Working out what a minibinder needs against a SleB-domain cell wall hydrolase

Here are the two chains, target first. The target is a cell wall hydrolase SleB domain-containing protein, and the sequence may be only one domain of it.

Target: MTEAILCLAIAIYNESKGEPTKGQYAVAEVIHNRSNHNDYPDSYCGVVKQRGQFSWYKGSQSLKPPKHENKAWDESLKVAKNFSTKKTNYTKGSLYFNHQRLGVRFGKTLKCKIGNHVFF

Starting binder, 89 residues: QTPIERLAAMTLEEFVRVLRRLAEHPERLDPEIRRELEEFLRDHDRNAAARRARGGPSAAELGAMQNFLNVLARMDPAVLEETIREEAQ

This is the structural model for those sequences.
Amino acid sequence: MTEAILCLAIAIYNESKGEPTKGQYAVAEVIHNRSNHNDYPDSYCGVVKQRGQFSWYKGSQSLKPPKHENKAWDESLKVAKNFSTKKTNYTKGSLYFNHQRLGVRFGKTLKCKIGNHVFF
Amino acid sequence: QTPIERLAAMTLEEFVRVLRRLAEHPERLDPEIRRELEEFLRDHDRNAAARRARGGPSAAELGAMQNFLNVLARMDPAVLEETIREEAQ
């Protein structure tokens, strides 16, 4: 398992465990889209580790897989591996997502709603 | 409208004014949240020159604001509500 796939899987797990599979791909897409944007680091791990972007990231300890059997983790890892092989674009290039109760921000247009998240 | 929903509707500059007021009362804050707040404000200040030159926040600055809304959602809503009211005065 590459470091990039691990970083992506950890982010999917922390941001979308319990969401439908499509919503987990959507989170992977946001990280991928950020990694291709000039304002962000140019790797999945860079995006995930960037200060201020993901509050659950406290350092290298935050990138350790769950030690026990964990179906949500297994699903997140599967999504990360599959996305790395064949990219999806459900979110139409979205750079942001929010819980649906907070809505679309920054004057952006809603691009999709999947599970409990809106992407924009 | 809940305090977090009101914060979510703000511009970056409006949001930062509320956060600066929140920072004036560190006794109201969980230590972890206080540390995250200080880091956010420090980053915001560090980015000021680039933001002025560009004419607005970068995509990453907006992402950080979005992330910090999730941090604030863990707070007591009464603290957020009081702070928003104080800043509006």

Structures and outcomes alike were computed by a prediction model, and none of them was measured at the bench. Whether any of these designs really binds is unknown.

The site on the target mixes greasy, polar and charged patches. Strand residues Leu95, Tyr96, Phe97, Asn98 and Phe120 line part of it, and loops supply the rest: His37, Asp39 and Tyr40 on one side, Gln50 to Ser55 and Lys58 on another, and Leu102, Arg105, Phe106 and Lys108 on a third. Arg51, Lys58, Arg105 and Lys108 give it a good deal of positive charge, with Asp39 as a negative spot.

The starting binder met this surface mainly with helix 4. Its Ala59 and Ala60 sat against target Asp39, Leu62 and Met65 covered Phe106, Gln66 hydrogen-bonded to Asn98, and Asn67 reached the backbone of Gly52 and Ser55. Helix 3 brought acids: Glu32 and Glu36 to Lys58, Glu39 and Asp43 to Arg51. Helix 1 added Ile4 and Ala8 near Leu102 and Arg105. This was the first baseline; a mutant replaced it only if it was predicted to be better.

The first mutant was A8L/E39M/N70D, with one substitution each in helices 1, 3 and 4. Predicted affinity decreased. Leu8 kept the contacts of Ala8 with target Leu102 and Arg105, so its extra bulk gained nothing visible. Met39 still lay against Arg51 but had lost the salt bridge made by Glu39, and Asp70 only grazed Ser55. The lost charge pairing probably contributed, though the three changes were not separated. The starting design remained the baseline.

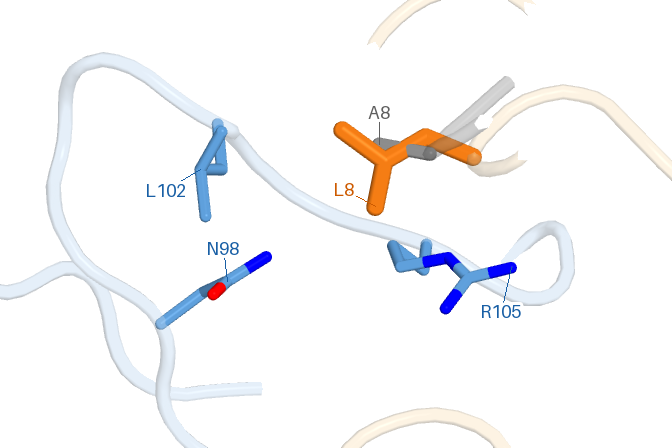
A8L in close-up: the old side chain is gray, the new one orange, and the target's Asn98, Leu102 and Arg105 are blue. In every panel, a dashed line is a polar contact in that particular model; only those that persist from model to model count as bonds in the text.

Next came A9L/A59V/A60E, one substitution in helix 1 and two at the start of helix 4. This combination was also predicted to impair binding. In the baseline, the backbone of Ala59 hydrogen-bonded to target Asp39, Tyr40 and Tyr96. Val59 kept only the bond to Asp39, while its side chain spread over His37, Asp39, Leu95 and Tyr96. Glu60 gained a hydrogen bond to Gln53 but also sat against Asp39, where two negative charges would be expected to repel. That may be part of the cost. The baseline did not change.

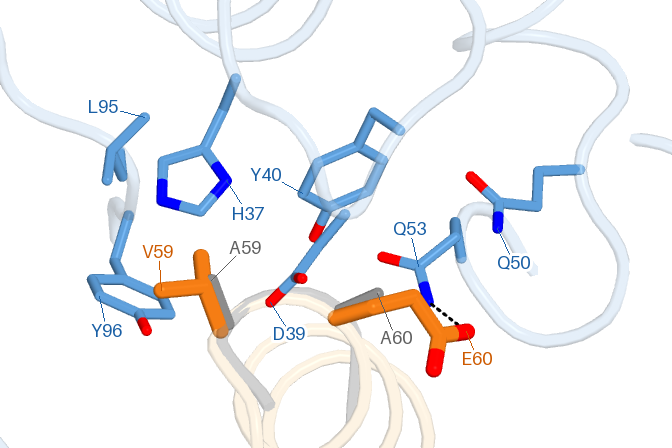
A59V and A60E in close-up, with target residues His37, Asp39, Tyr40, Gln50, Gln53, Leu95 and Tyr96.

A48E/A59P/G63A put a glutamate in helix 3 and two substitutions in helix 4. Predicted affinity decreased sharply, and the model could not place the mutant reliably on the target, so its new contacts can't be read. At stake were the backbone bonds of Ala59 and the light touches of Gly63 on Arg34, Tyr40, Gln53 and Tyr96. Ala48 had no steady contact to lose. Proline can disturb a helix, which makes A59P a suspect, but nothing here isolates it. The starting design stayed in place.

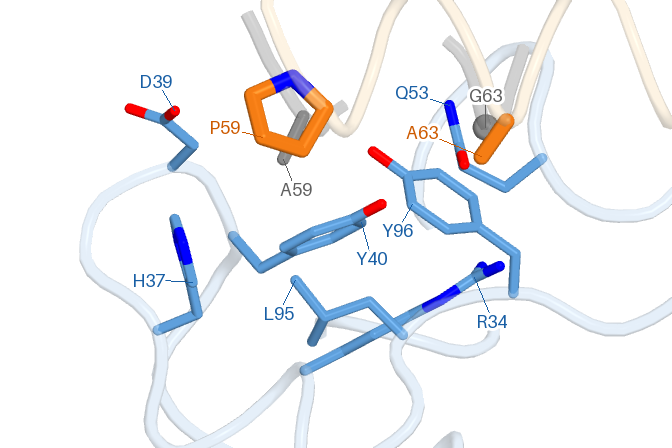
A59P and G63A in close-up, with target residues Arg34, His37, Asp39, Tyr40, Gln53, Leu95 and Tyr96.

A59P/L62Q/A64N kept all its changes within helix 4. It was predicted to impair binding by a large margin, again without a trustworthy placement. Leu62 had been packed on target Tyr96 and Phe106, and a polar glutamine is probably a poorer partner for those two rings. Ala64 had only brushed Gly52 and Gln53. The share owed to each substitution is unknown, and the baseline was kept.

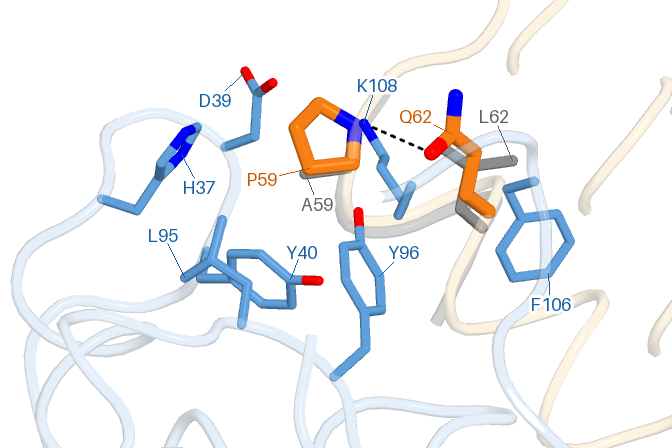
A59P and L62Q in close-up, with target residues His37, Asp39, Tyr40, Leu95, Tyr96, Phe106 and Lys108.

With A59P/N67Q/N70E, helix 4 changed at three positions once more. The predicted loss was again large, and no dependable complex came out. Asn67 was the busiest of the three in the baseline, its side chain hydrogen-bonding to the backbone of target Gly52 and Ser55 while touching Gln53 and Phe54. Glutamine has the same amide on a longer side chain, which may not fit as well there. Asn70 had no steady contact beforehand. Nothing was carried forward.

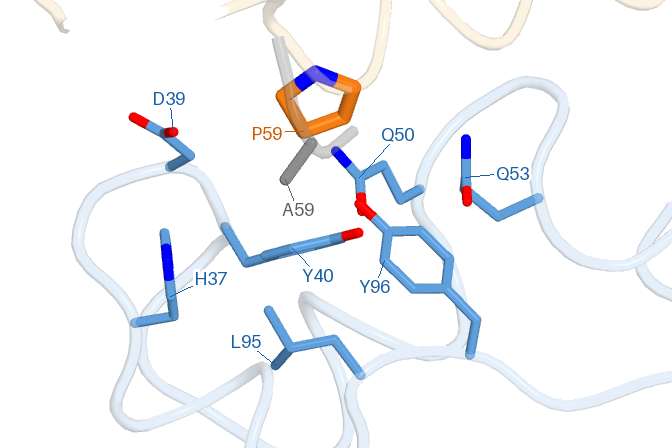
A59P in close-up, with target residues His37, Asp39, Tyr40, Gln50, Gln53, Leu95 and Tyr96.

E5A/A59P/Q66H placed the same proline beside a helix 1 change and a histidine in helix 4. Predicted affinity was essentially unchanged. This time the model did give a readable complex: Pro59 lay on target His37, Asp39 and Tyr40 and kept backbone bonds to Tyr40 and Tyr96, losing the one to Asp39. His66 gave up the hydrogen bond of Gln66 to Asn98 but covered Asn98, Arg105, Phe106 and Phe120, and bonded to the backbone of Arg105. Proline at 59 can therefore be tolerated in at least one context, perhaps because other contacts made up for it. With no gain, the starting design remained the baseline.

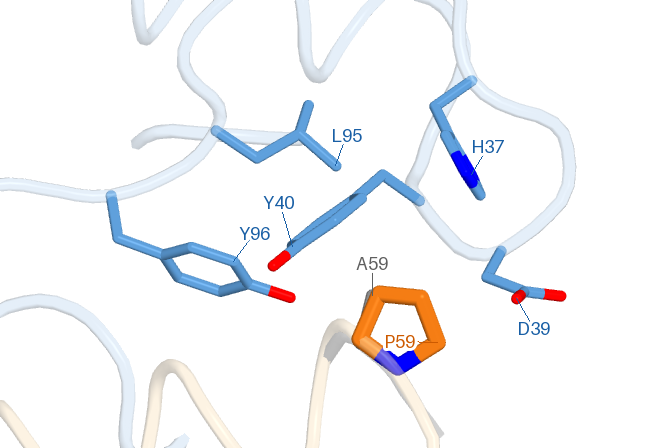
A59P in close-up, with target residues His37, Asp39, Tyr40, Leu95 and Tyr96.

A9Y/N67H changed one residue in helix 1 and one in helix 4. Predicted affinity fell by a wide margin, and the binder's position was left unresolved. Ala9 had only skimmed target Arg105, whereas Asn67 held the Gly52 to Ser55 loop. Histidine's ring is a different shape from asparagine's small amide and may not suit that loop, but the bulky Tyr9 could also be to blame. The mutant was dropped.

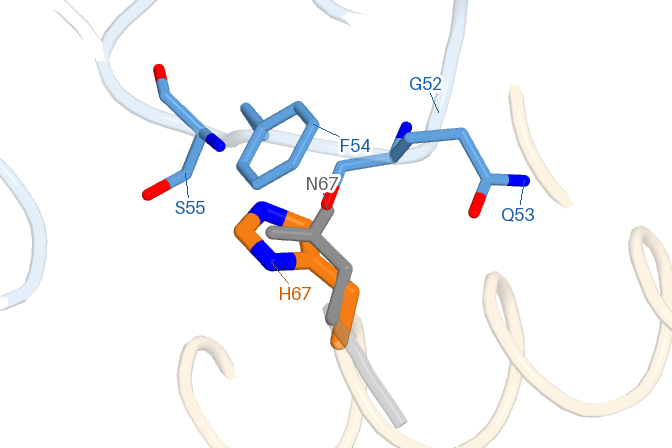
N67H in close-up, with target residues Gly52, Gln53, Phe54 and Ser55.

D43E/A60G looks mild on paper: an acid for an acid in helix 3, and a glycine for an alanine in helix 4. It was nonetheless predicted to impair binding severely, with no reliable pose. Asp43 had paired with target Arg51, and Ala60 had touched Asp39 and Tyr40 while its backbone bonded to Gln53. Glycine makes helices more flexible, a possible reason, though the two changes were never split. The baseline stood.

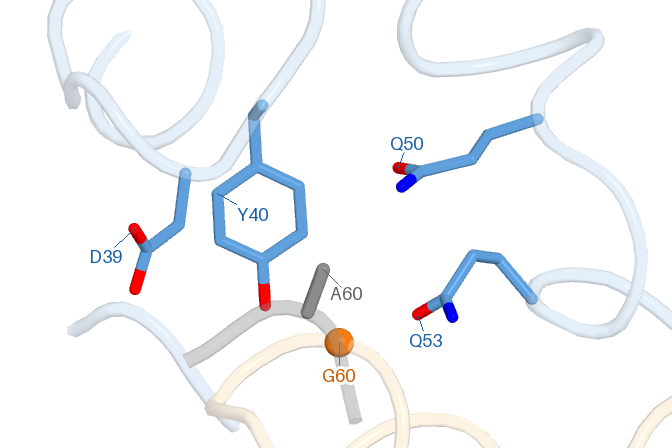
A60G in close-up, with target residues Asp39, Tyr40, Gln50 and Gln53.

E5Q/A8G/L62Y combined two helix 1 substitutions with a tyrosine in helix 4. Here predicted affinity increased, and all three changes entered the baseline. Tyr62 kept the contacts of Leu62 with target Tyr96 and Phe106 and added Lys108. Gly8 no longer packed on Leu102 and Arg105, but its backbone bonded to the backbone of Phe106. Gln5 stayed a light contact. The larger aromatic side chain probably helped, although the trio was only tested together and the salt bridge from Glu36 to Lys58 was lost.

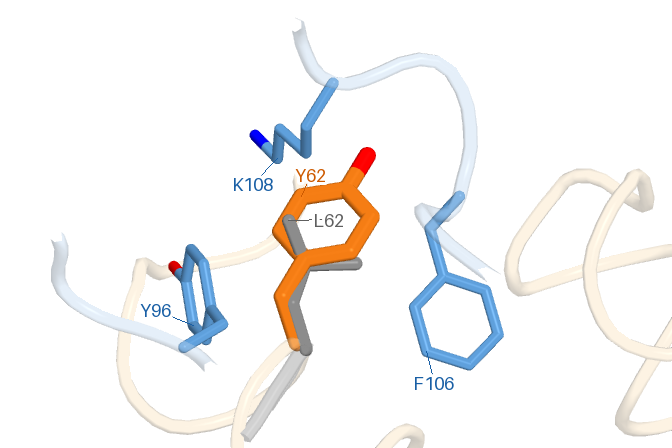
L62Y in close-up, with target residues Tyr96, Phe106 and Lys108.

On that new baseline, E36K/A64V/N70D reversed a charge in helix 3 and altered two helix 4 positions. Predicted affinity decreased greatly. Lys36 now sat near target Lys58, like charge against like, which probably hurt. Val64 did pack on Gly52 and Gln53, where Ala64 had barely reached, while Asp70 lost the faint contacts of Asn70 with Asn98 and Leu102. The baseline still carried Gln5, Gly8 and Tyr62.

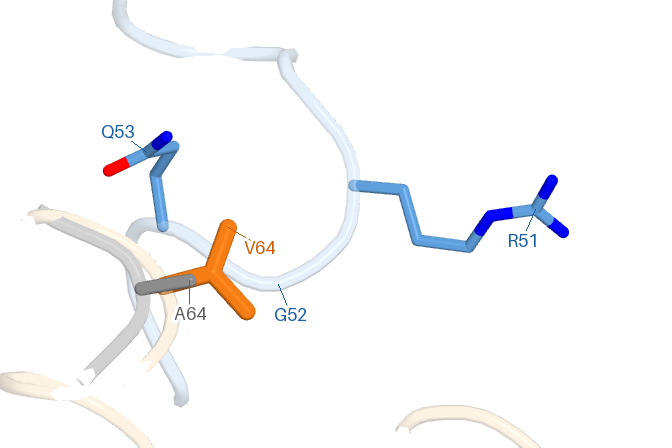
A64V in close-up, with target residues Arg51, Gly52 and Gln53.

E36D/M65Y/N70Q touched two of those positions again and added a tyrosine in helix 4. This mutant was predicted to improve binding, and its substitutions were carried forward. Asp36 formed a salt bridge with target Lys58, Tyr65 held on to Phe106 as Met65 had, and Gln70 gained a hydrogen bond to Asn98 along with packing on Leu102. Gln70's longer amide side chain may have made that reach possible. Credit is still shared among the three.

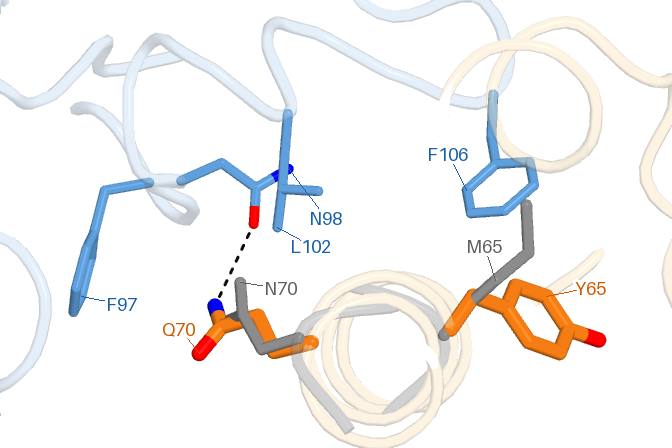
M65Y and N70Q in close-up, with target residues Phe97, Asn98, Leu102 and Phe106.

L7R/L12N/L69P replaced three leucines, in helices 1, 2 and 4. The predicted loss was large, and the model found no firm placement. Leu12 had packed on target Phe106 and Leu69 on Arg105, while Leu7 had only brushed Phe106. Swapping greasy residues for a charge, a polar group and a helix-disturbing proline is a likely cause, without saying which mattered most. The baseline was unchanged.

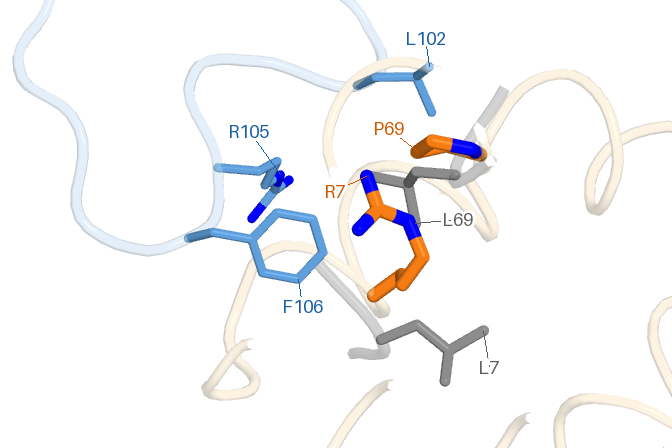
L69P and L7R in close-up, the variant laid onto the earlier design's pose, with target residues Leu102, Arg105 and Phe106.

F68M/T83G changed helix 4 and helix 5 at positions that had no steady target contact. Predicted affinity increased, and both substitutions joined the baseline. Neither new residue touched the target either; the one gain listed nearby was Ala73 packing on target Leu102. The contacts don't explain the improvement.

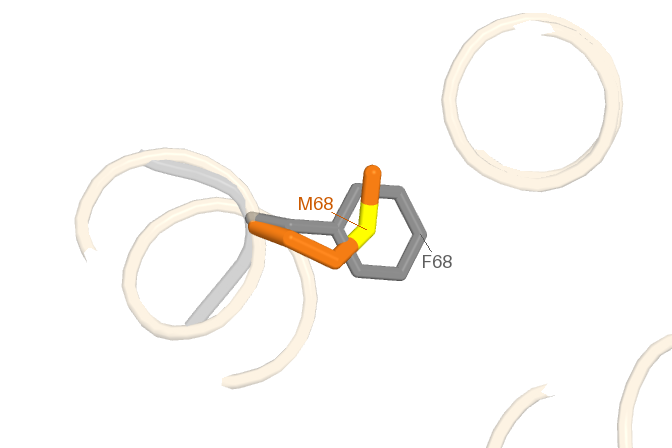
F68M in close-up, where no target residue is close enough to be drawn.

G8W/A9M/A59Y brought in three larger side chains, two in helix 1 and one in helix 4. It was predicted to impair binding strongly. Oddly, Trp8 gained contacts with target Leu102, Gly103, Val104 and Arg105, and Tyr59 added Leu95 while losing one backbone bond, to Asp39. Met9 still only skimmed Arg105. More contact did not mean a better prediction, and the contacts alone don't account for the drop. Gly8, Ala9 and Ala59 stayed.

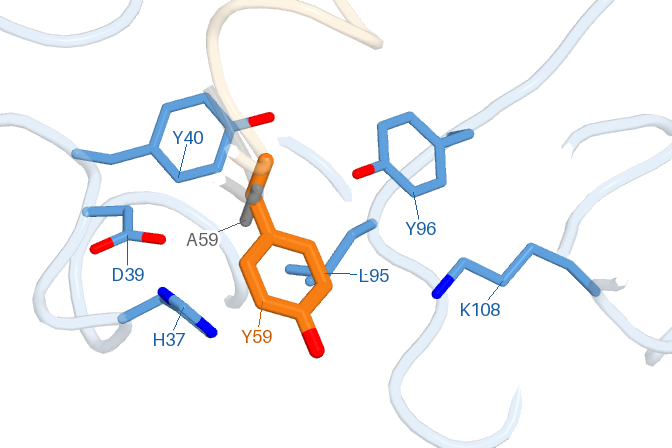
A59Y in close-up, with target residues His37, Asp39, Tyr40, Leu95, Tyr96 and Lys108.

L12A/A59G/R74M trimmed helices 2 and 4 and removed a charge from helix 4. Predicted affinity dropped heavily. Ala12 barely met target Phe106, where Leu12 had packed. Gly59 kept all three backbone bonds but lost the side-chain contact with His37 and Asp39. Arg74 had only grazed Ser55. Lost greasy contact on Phe106 is a reasonable partial explanation, and the baseline was kept.

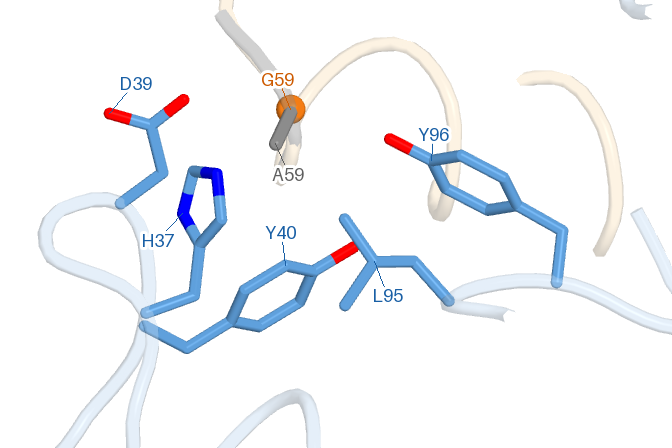
A59G in close-up, with target residues His37, Asp39, Tyr40, Leu95 and Tyr96.

E39K/Y62I/R74E flipped two charges and replaced the helix 4 tyrosine. It was predicted to impair binding. Lys39 faced target Arg51 with the same charge, a probable penalty. Ile62 still covered Tyr96 and Lys108 and added Phe106, and Glu74 formed a salt bridge with Arg101, so neither showed an obvious local loss. The baseline kept Glu39, Tyr62 and Arg74.

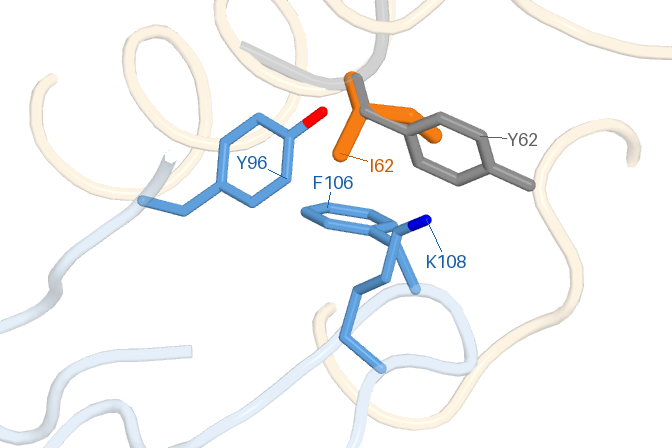
Y62I in close-up, with target residues Tyr96, Phe106 and Lys108.

D43Y/Q70F put an aromatic residue into helix 3 and another into helix 4. Predicted affinity decreased by a large amount. Tyr43 lost the salt bridge to target Arg51 and made no steady contact in return. Phe70 packed on Ser55 and Leu102 but could not replace the hydrogen bonds of Gln70 to Asn98 and the backbone of Phe97. The loss of polar partners at both positions fits the result. Neither substitution was kept.

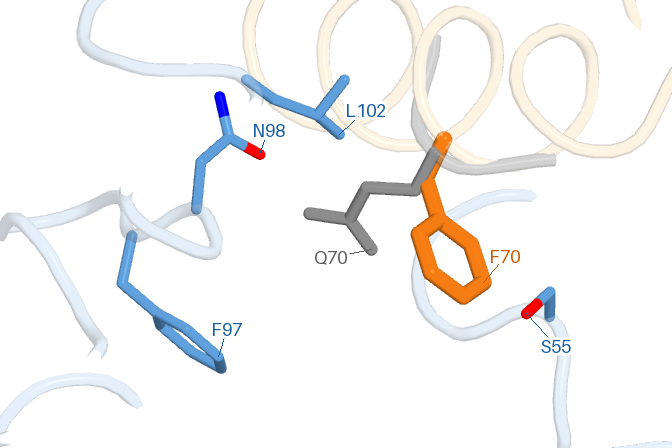
Q70F in close-up, with target residues Ser55, Phe97, Asn98 and Leu102.

E32M/D36S/V71I removed two acids from helix 3 and enlarged a helix 4 side chain. Predicted affinity was about level with the baseline. Met32 still packed on target Lys58 without the salt bridge, Ser36 touched nothing steadily, and Ile71 gained packing on Ser55. That new packing may have offset the lost charge pairs. The acids stayed in the baseline, since nothing improved.

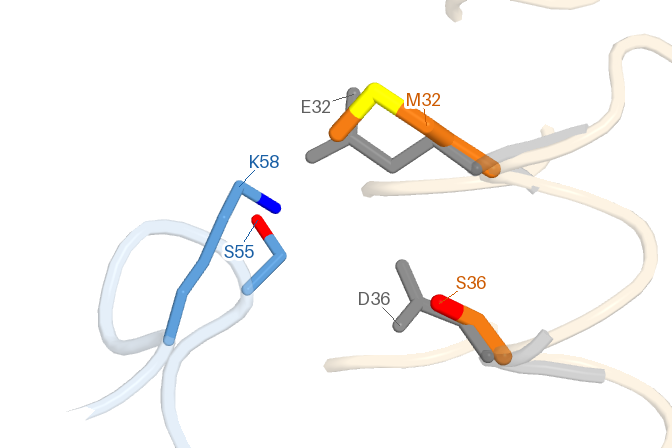
E32M and D36S in close-up, with target residues Ser55 and Lys58.

L12V/E32A/A60F altered helices 2, 3 and 4. It was predicted to impair binding. Val12 kept its hold on target Phe106, but Ala32 lost all steady contact with Lys58, being too small to replace glutamate's reach or charge. Phe60 kept Tyr40 and the backbone bond to Gln53, added Gln50, and gave up Asp39. The loss at Lys58 may have contributed, and the baseline survived intact.

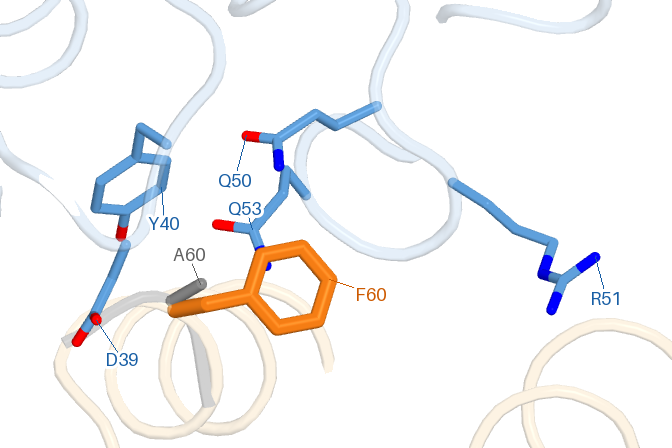
A60F in close-up, with target residues Asp39, Tyr40, Gln50, Arg51 and Gln53.

The overall best was therefore the F68M/T83G mutant, which also carried E5Q, A8G, L62Y, E36D, M65Y and N70Q. It was predicted to be far better than the starting design, with a confidently modelled interface.

Best design: QTPIQRLGAMTLEEFVRVLRRLAEHPERLDPEIRRDLEEFLRDHDRNAAARRARGGPSAAEYGAYQNMLQVLARMDPAVLEEGIREEAQ

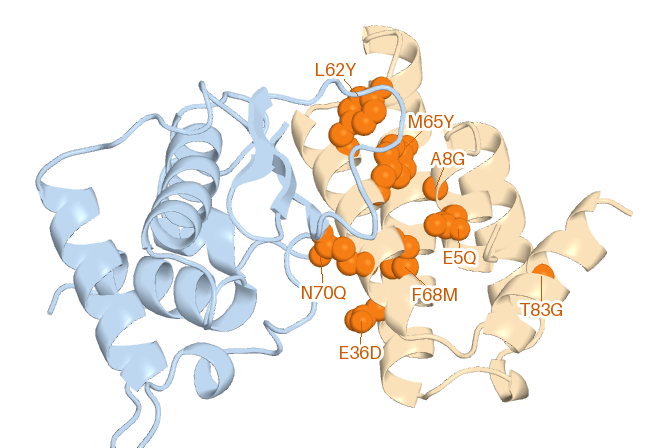
The whole complex, target in pale blue and binder in pale orange, with the side chains that differ from the start shown as orange spheres.

What this target wants, as far as the predictions go, is a helix 4 that mixes aromatic and amide side chains. Tyrosines at 62 and 65 were favored over target Tyr96, Phe106 and Lys108, each as part of a winning set. Gln66 and Gln70 served the polar stretch around Asn98, and at 70 the acids and phenylalanine all appeared in losing mutants. Asn67 looks best left alone, since both replacements came with large predicted losses. Positions 59 and 60 favor a small alanine beside Asp39: no substitution there brought a gain, though proline at 59 was once neutral.

Helix 3 should bring negative charge to Arg51 and Lys58. Glu39 and Asp43 were never improved on, and lysine at 36 or 39 put like charges together in losing mutants. The acids facing Lys58 look helpful but not strictly essential. In helix 2, a greasy Leu12 against Phe106 is the safer choice, while at position 8 glycine appeared in a winning set and bulkier leucine and tryptophan in losing ones. Most of these changes were tested in groups, so they are leanings of a model, best checked one at a time.